User: The target is a globin from Planctomycetota bacterium.

Target sequence: MTQTDAPSLWERFGGDPVFAPLLADFYARVAASPIRPLFPEDFAETLQKQFAFQSEFWGGPARYSPWRGHPRLRARHLPFTIGMPEATAWLACMEAAVAASAMSEAMRPMFLERMRAIAMAMINQPVGDPPRDT

Starting minibinder sequence: SIEETINRLFVLQMRYYKAGSEEERRAAGREFLRVYAEFVAELRRRGLPEKLTEFQRASFQILTNFAKGLRKALSQ

In silico complex, binder last:
Amino acid sequence: MTQTDAPSLWERFGGDPVFAPLLADFYARVAASPIRPLFPEDFAETLQKQFAFQSEFWGGPARYSPWRGHPRLRARHLPFTIGMPEATAWLACMEAAVAASAMSEAMRPMFLERMRAIAMAMINQPVGDPPRDT
Amino acid sequence: SIEETINRLFVLQMRYYKAGSEEERRAAGREFLRVYAEFVAELRRRGLPEKLTEFQRASFQILTNFAKGLRKALSQ
């Protein structure tokens, strides 16, 4: 009946209808970018994994659990090292996808600032290989 | 600042999700819980829970829910 007092960040960013096309557009941009080699040849699973991750990460439906427990998925990106040029290119793709998305103008800066903070922290002090599909 | 701490907590959550080994996963989880506990204590000391923005409150709720699950997971 009545919703909670505050919607999740997932809902505030626009939920499934915004994120699904946003992430598809993001990976299309990645495919045309200098960071293409950091990603698998087929983006289908990568897109599913990123969508599930973003959902759970922002307080939406808990969809990422299947990937968290799968050792091979976590190990897929171990050979790659990410530096400032790669993080910058990744962020450029994300910024462009957000700008083209249905995400509201008010929410775009908040989303992007958080994504920037995460990307920069992964360069400086990775606990292991930085994740490519976040 | 509140924003810096929230960002740090999200970074630690990311490291937990993407850890390449169980050792790294547990270390990220323990650090998350340490920083989270300090954050909660600071908010209480300063009387700030009622002064969080709606965005900050939604962020805090996500981090609180993650902390609850994490305590359970790390106690195993």

All structures and binding outcomes here are computed predictions, not assay results.

The first step is Tyr17Ala, in binder helix 1. The tyrosine rests against target Phe53, Tyr64 and Arg68 and hydrogen-bonds to Glu56. Would swapping the starting design for this variant improve our hit?

Advisor: No, it is a predicted setback, so the starting design stays. The variant has no reliable placement on the target. Alanine has neither a ring nor a hydroxyl, so it probably gives up both the packing and the hydrogen bond.

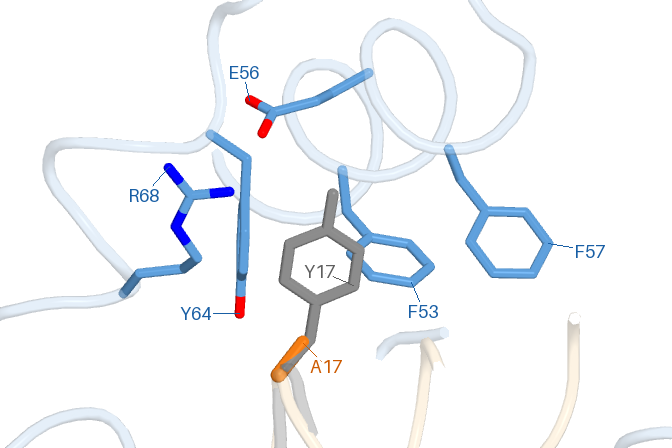
Tyr17Ala overlaid on the earlier pose, with the old side chain gray, the new one orange, and target Phe53, Glu56, Phe57, Tyr64 and Arg68 blue. The close-ups each come from a single predicted structure, whose polar contacts are dashed; some don't hold up in repeat predictions, and the text doesn't count them.

User: Binder Ile6, in helix 1, grazes target Arg114, and binder Ser59, in helix 3, grazes target Leu9 and Arg114. True or false: Ile6Thr+Ser59Arg would outperform the starting design.

Advisor: False, it is predicted to underperform and is dropped. Its pose is uncertain. A new arginine near target Arg114 could repel it, but neither mutation is tested alone.

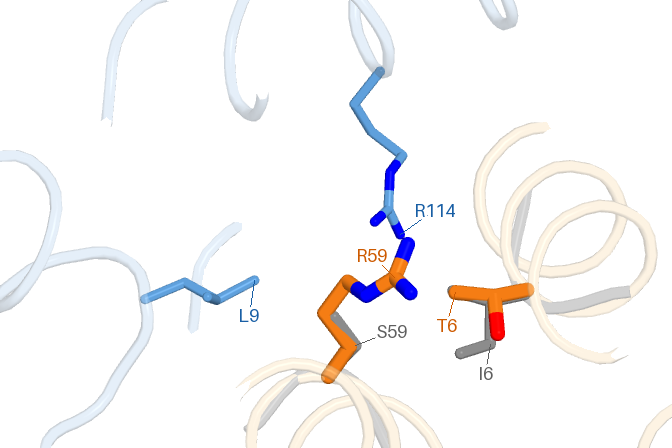
Ile6Thr+Ser59Arg overlaid on the earlier pose, beside target Leu9 and Arg114.

User: Binder Phe55, in helix 3, contacts target Leu9, Phe13, Met110 and Arg114. Is the Phe55Leu variant a stronger binder?

Advisor: Yes, it is predicted to be far stronger and becomes the best design so far. The binder shifts, Leu55 meets target Met107, and binder Lys18 gains a backbone hydrogen bond with target His77. The smaller hydrophobic side chain may let the helices settle in a way the rigid ring prevents.

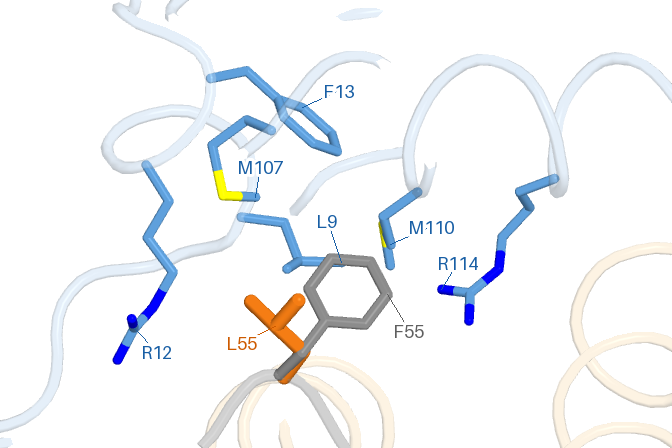
Phe55Leu with target Leu9, Arg12, Phe13, Met107, Met110 and Arg114.

User: Binder Lys18, in helix 1, also leans on target His77, besides making that backbone bond. Should I prioritize Lys18Glu?

Advisor: No, deprioritize it; predicted binding falls. The pose moves, and Glu18 lies against target Phe80 instead. Shortening the side chain and reversing its charge may disfavor the previous seating.

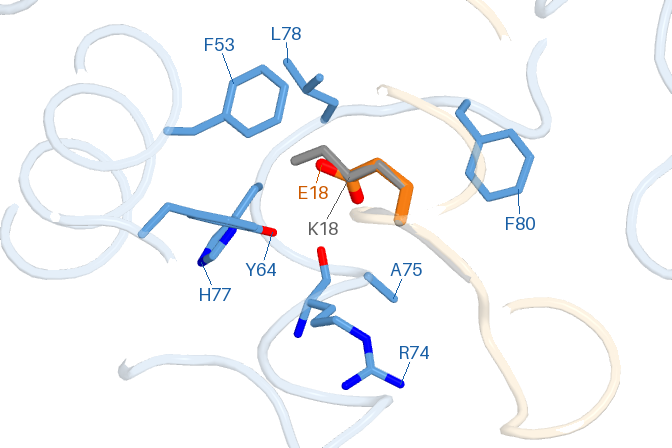
Lys18Glu with nearby target residues, including Phe53, Tyr64, His77 and Phe80.

User: Binder Glu22, in helix 2, has no lasting target contact, while Glu54, in helix 3, forms a salt bridge with target Arg12. Would switching to Glu22Pro+Glu54Trp improve our hit?

Advisor: No, it is a large predicted setback, with no dependable pose. Tryptophan cannot keep the salt bridge, and proline may disturb helix 2. This step cannot separate the two effects.

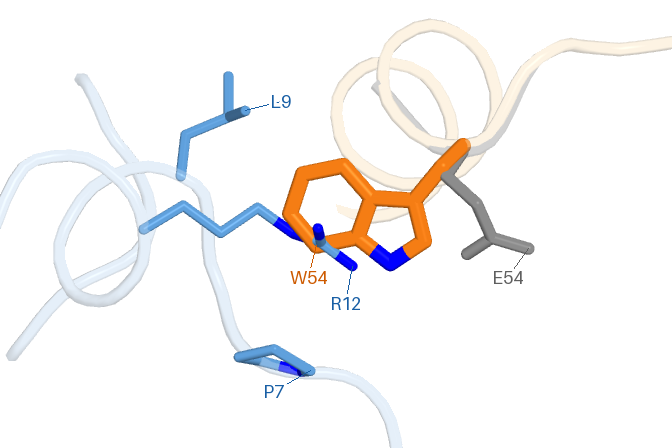
Glu54Trp overlaid on the earlier pose, near target Pro7, Leu9 and Arg12.

User: Glu22Arg+Ala58Gln changes that same non-contacting glutamate and binder Ala58, which sits against target Leu9 from helix 3. True or false: it would outperform the best design so far.

Advisor: False, it is expected to underperform badly, and no clear binding position emerges. Glutamine may be too large for the space beside target Leu9, though the charge reversal at binder position 22 could contribute.

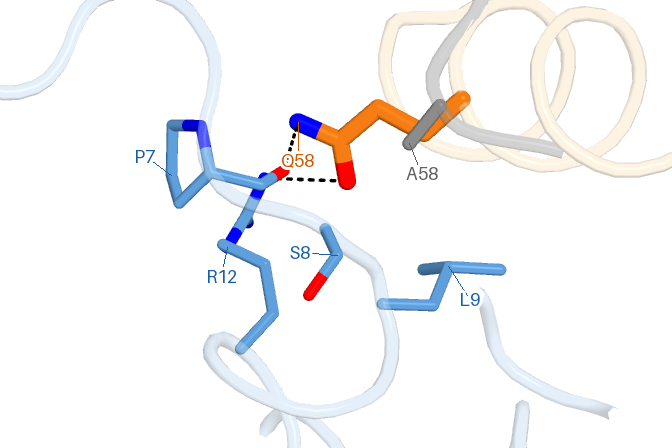
Ala58Gln with target Pro7, Ser8, Leu9 and Arg12.

User: In binder helix 1, Glu3 now only brushes target Arg114, and Tyr17 contacts target Phe53 and Tyr64. Is Glu3Arg+Tyr17Glu a stronger binder?

Advisor: No, it is modelled as far weaker and cannot be placed with confidence. Putting a charge where a ring meets aromatic neighbors is a plausible cause, consistent with Tyr17Ala. Binder Arg3 might also repel target Arg114.

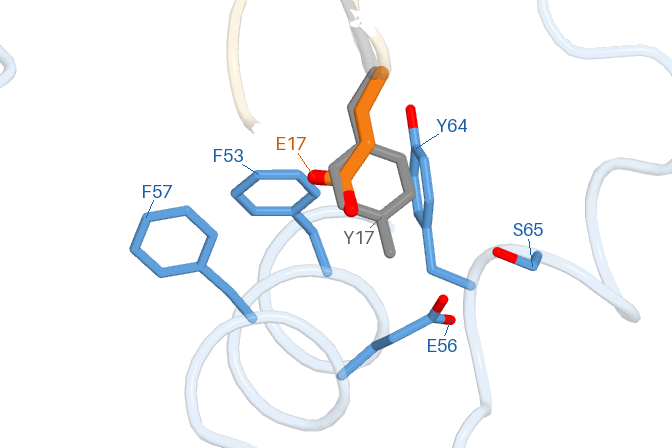
Tyr17Glu overlaid on the earlier pose, near target Phe53, Glu56, Phe57, Tyr64 and Ser65.

User: Binder Phe10, in helix 1, lies against target Phe57 and Arg114. Should I prioritize Phe10Met?

Advisor: There is no particular reason to; predicted binding is about the same, so Phe10 stays. Methionine keeps both contacts and adds target Trp58, but binder Val11 loses target Ile118 and binder Lys18 loses its bond with target His77. The gains and losses may cancel.

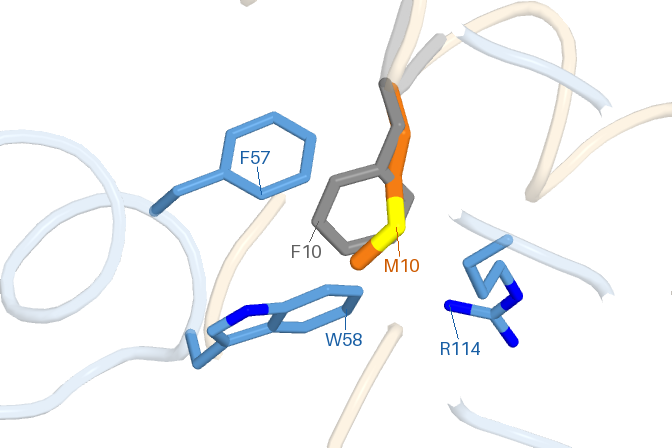
Phe10Met with target Phe57, Trp58 and Arg114.

User: Binder Ala19, in the loop after helix 1, skims target His77, and binder Glu22 still has no steady partner. Would moving to Ala19Thr+Glu22Ser be an improvement?

Advisor: No, the prediction is a setback. Neither new residue holds a target contact. Binder Arg15 loses its hydrogen bond to the backbone of target Ala121, and binder Glu3 comes close to the similarly charged target Glu113. These indirect changes may explain the decline, though which mutation causes them is unclear.

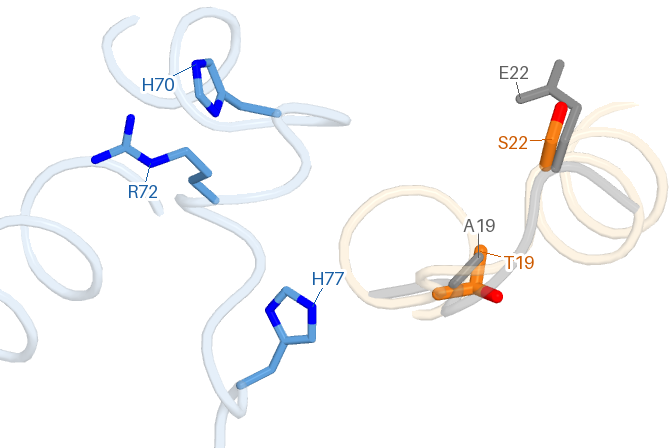
Ala19Thr+Glu22Ser with target His70, Arg72 and His77.

User: Binder Met14, in helix 1, contacts target Phe53, Phe57 and Ile118, while binder Ala19 just reaches target His77. True or false: Met14Phe+Ala19Gly would outperform the best design so far.

Advisor: True, it is predicted to outperform it, and both mutations carry forward. Phe14 keeps those partners and adds target Met122, while Gly19 makes no stable contact. As the pose shifts, binder Phe10 gains target Trp58, binder Val11 trades target Ile118 for Ala117, and binder Lys18 reaches target Tyr64. The hydrogen bonds with target Ala121 and His77 disappear. The ring probably fills this hydrophobic patch better, but glycine may also help by loosening the loop.

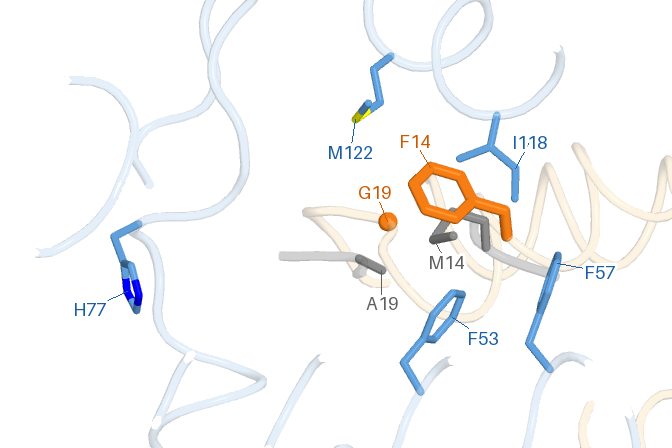
Met14Phe+Ala19Gly with target Phe53, Phe57, His77, Ile118 and Met122.

User: In binder helix 3, Glu54 pairs with target Arg12, and Ile62 nestles against target Leu9, Trp58 and Gly59. Is Glu54Asp+Ile62Tyr a stronger binder?

Advisor: No, its computed binding is far weaker, and its pose is unresolved. Aspartate keeps the charge but may fall short of target Arg12, while tyrosine may crowd its neighbors. Either could be responsible.

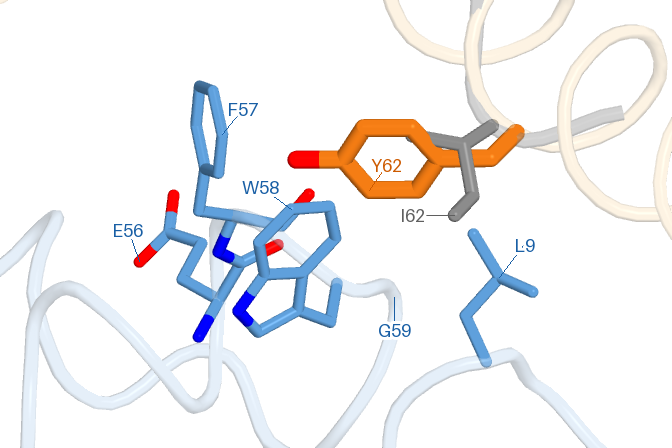
Ile62Tyr overlaid on the earlier pose, near target Leu9, Glu56, Phe57, Trp58 and Gly59.

User: Binder Gln13, in helix 1, touches target Phe57. Should I prioritize Gln13Met?

Advisor: Yes, prioritize it; predicted binding rises, making this the best design so far. Met13 still touches target Phe57, and binder Arg15 regains its hydrogen bond to the backbone of target Ala121. A nonpolar thioether likely suits the aromatic ring better than a polar amide, which is costly to pull away from water.

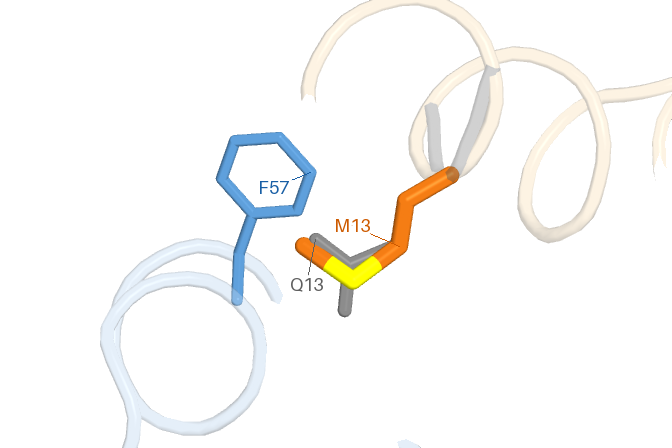
Gln13Met beside target Phe57.

User: Binder Leu55 now contacts target Arg12, Met107 and Met110. Would swapping in Leu55Gln improve our hit?

Advisor: No, it is a modelled setback. Gln55 still reaches both methionines but not target Arg12, and binder Arg15 loses its bond to target Ala121. A polar amide seems a poorer match for the methionines. Together with Phe55Leu, this suggests that both moderate size and hydrophobicity matter here.

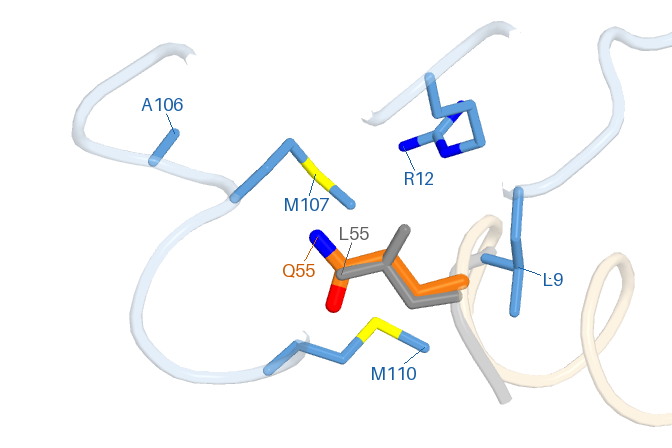
Leu55Gln with target Leu9, Arg12, Ala106, Met107 and Met110.

User: Binder Phe14 sits among target Phe53, Phe57, Ile118 and Met122. True or false: Phe14Ile would outperform the best design so far.

Advisor: False, it is predicted to underperform by a wide margin. Ile14 loses target Met122 while keeping the other partners. Binder Phe10, Arg15 and Tyr17 also lose their respective contacts with target Trp58, Ala121 and Phe57. Hydrophobicity alone appears insufficient: the ring's reach and flat shape probably help seat the whole helix.

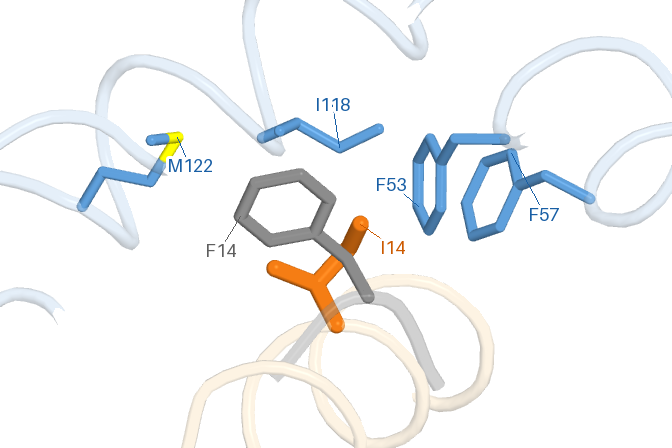
Phe14Ile with target Phe53, Phe57, Ile118 and Met122.

User: Binder Glu54 lies along target Arg12 and forms a salt bridge with it. Does Glu54Trp alone make a stronger binder?

Advisor: No, it is predicted to be far weaker, with no trustworthy pose. The mutation is therefore damaging in this design without Glu22Pro. The likely cause is the lost charge pair, the bulk of the indole, or both.

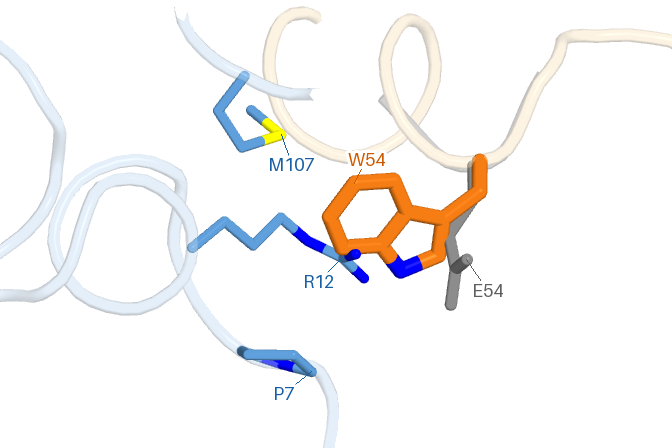
Glu54Trp overlaid on the earlier pose, near target Pro7, Arg12 and Met107.

User: Binder Ile62 still rests on target Leu9, Trp58 and Gly59. Should I prioritize Ile62Tyr by itself?

Advisor: No, deprioritize it; expected binding falls sharply even with binder Glu54 intact. No convincing pose emerges, but a long ring with a polar tip may not fit where the compact isoleucine does. Whether Glu54Asp is harmful alone remains unknown.

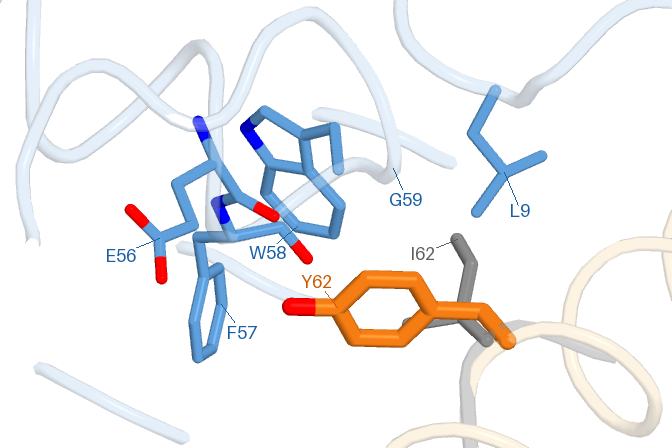
Ile62Tyr overlaid on the earlier pose, beside target Leu9, Glu56, Phe57, Trp58 and Gly59.

User: Which design is best overall?

Advisor: It is Gln13Met+Met14Phe+Ala19Gly+Phe55Leu, predicted to bind far better than the start, with a confidently modelled interface.

Final sequence: SIEETINRLFVLMFRYYKGGSEEERRAAGREFLRVYAEFVAELRRRGLPEKLTELQRASFQILTNFAKGLRKALSQ

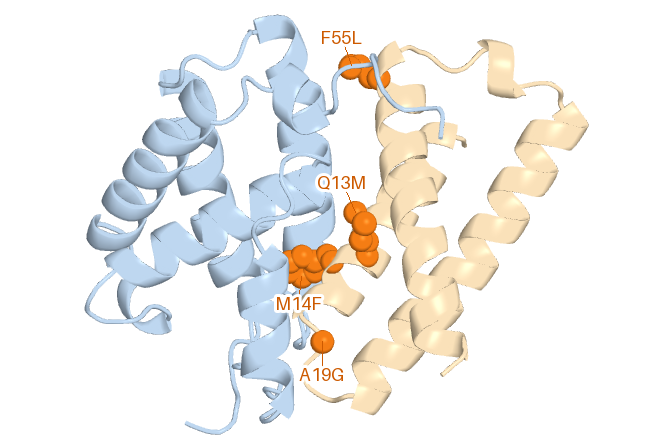
The final complex, with the target pale blue, the binder pale orange, and side chains that differ from the start as orange spheres.

User: What does this target want from a binder?

Advisor: The predictions favor a hydrophobic face on helix 1, laid across target Phe53, Phe57, Ile118 and Met122. That means phenylalanine at binder position 14, methionine over glutamine at 13, and phenylalanine or methionine at 10. Tyrosine at 17 supplies both aromatic packing and a hydrogen bond to target Glu56.

On helix 3, they favor compact nonpolar side chains: leucine at 55 against target Met107 and Met110, isoleucine at 62 against target Leu9, Trp58 and Gly59, and probably alanine at 58. Glutamate at 54 complements target Arg12. In the final model, binder Asn7 and Ser59 also hydrogen-bond to target Arg114, binder Arg15 to the backbone of target Ala121, and binder Lys18 to target Tyr64.

The predictions argue against bulky aromatics at binder positions 54, 55 and 62, glutamine in place of Leu55, isoleucine at 14, glutamate at 18, and removing the ring at 17.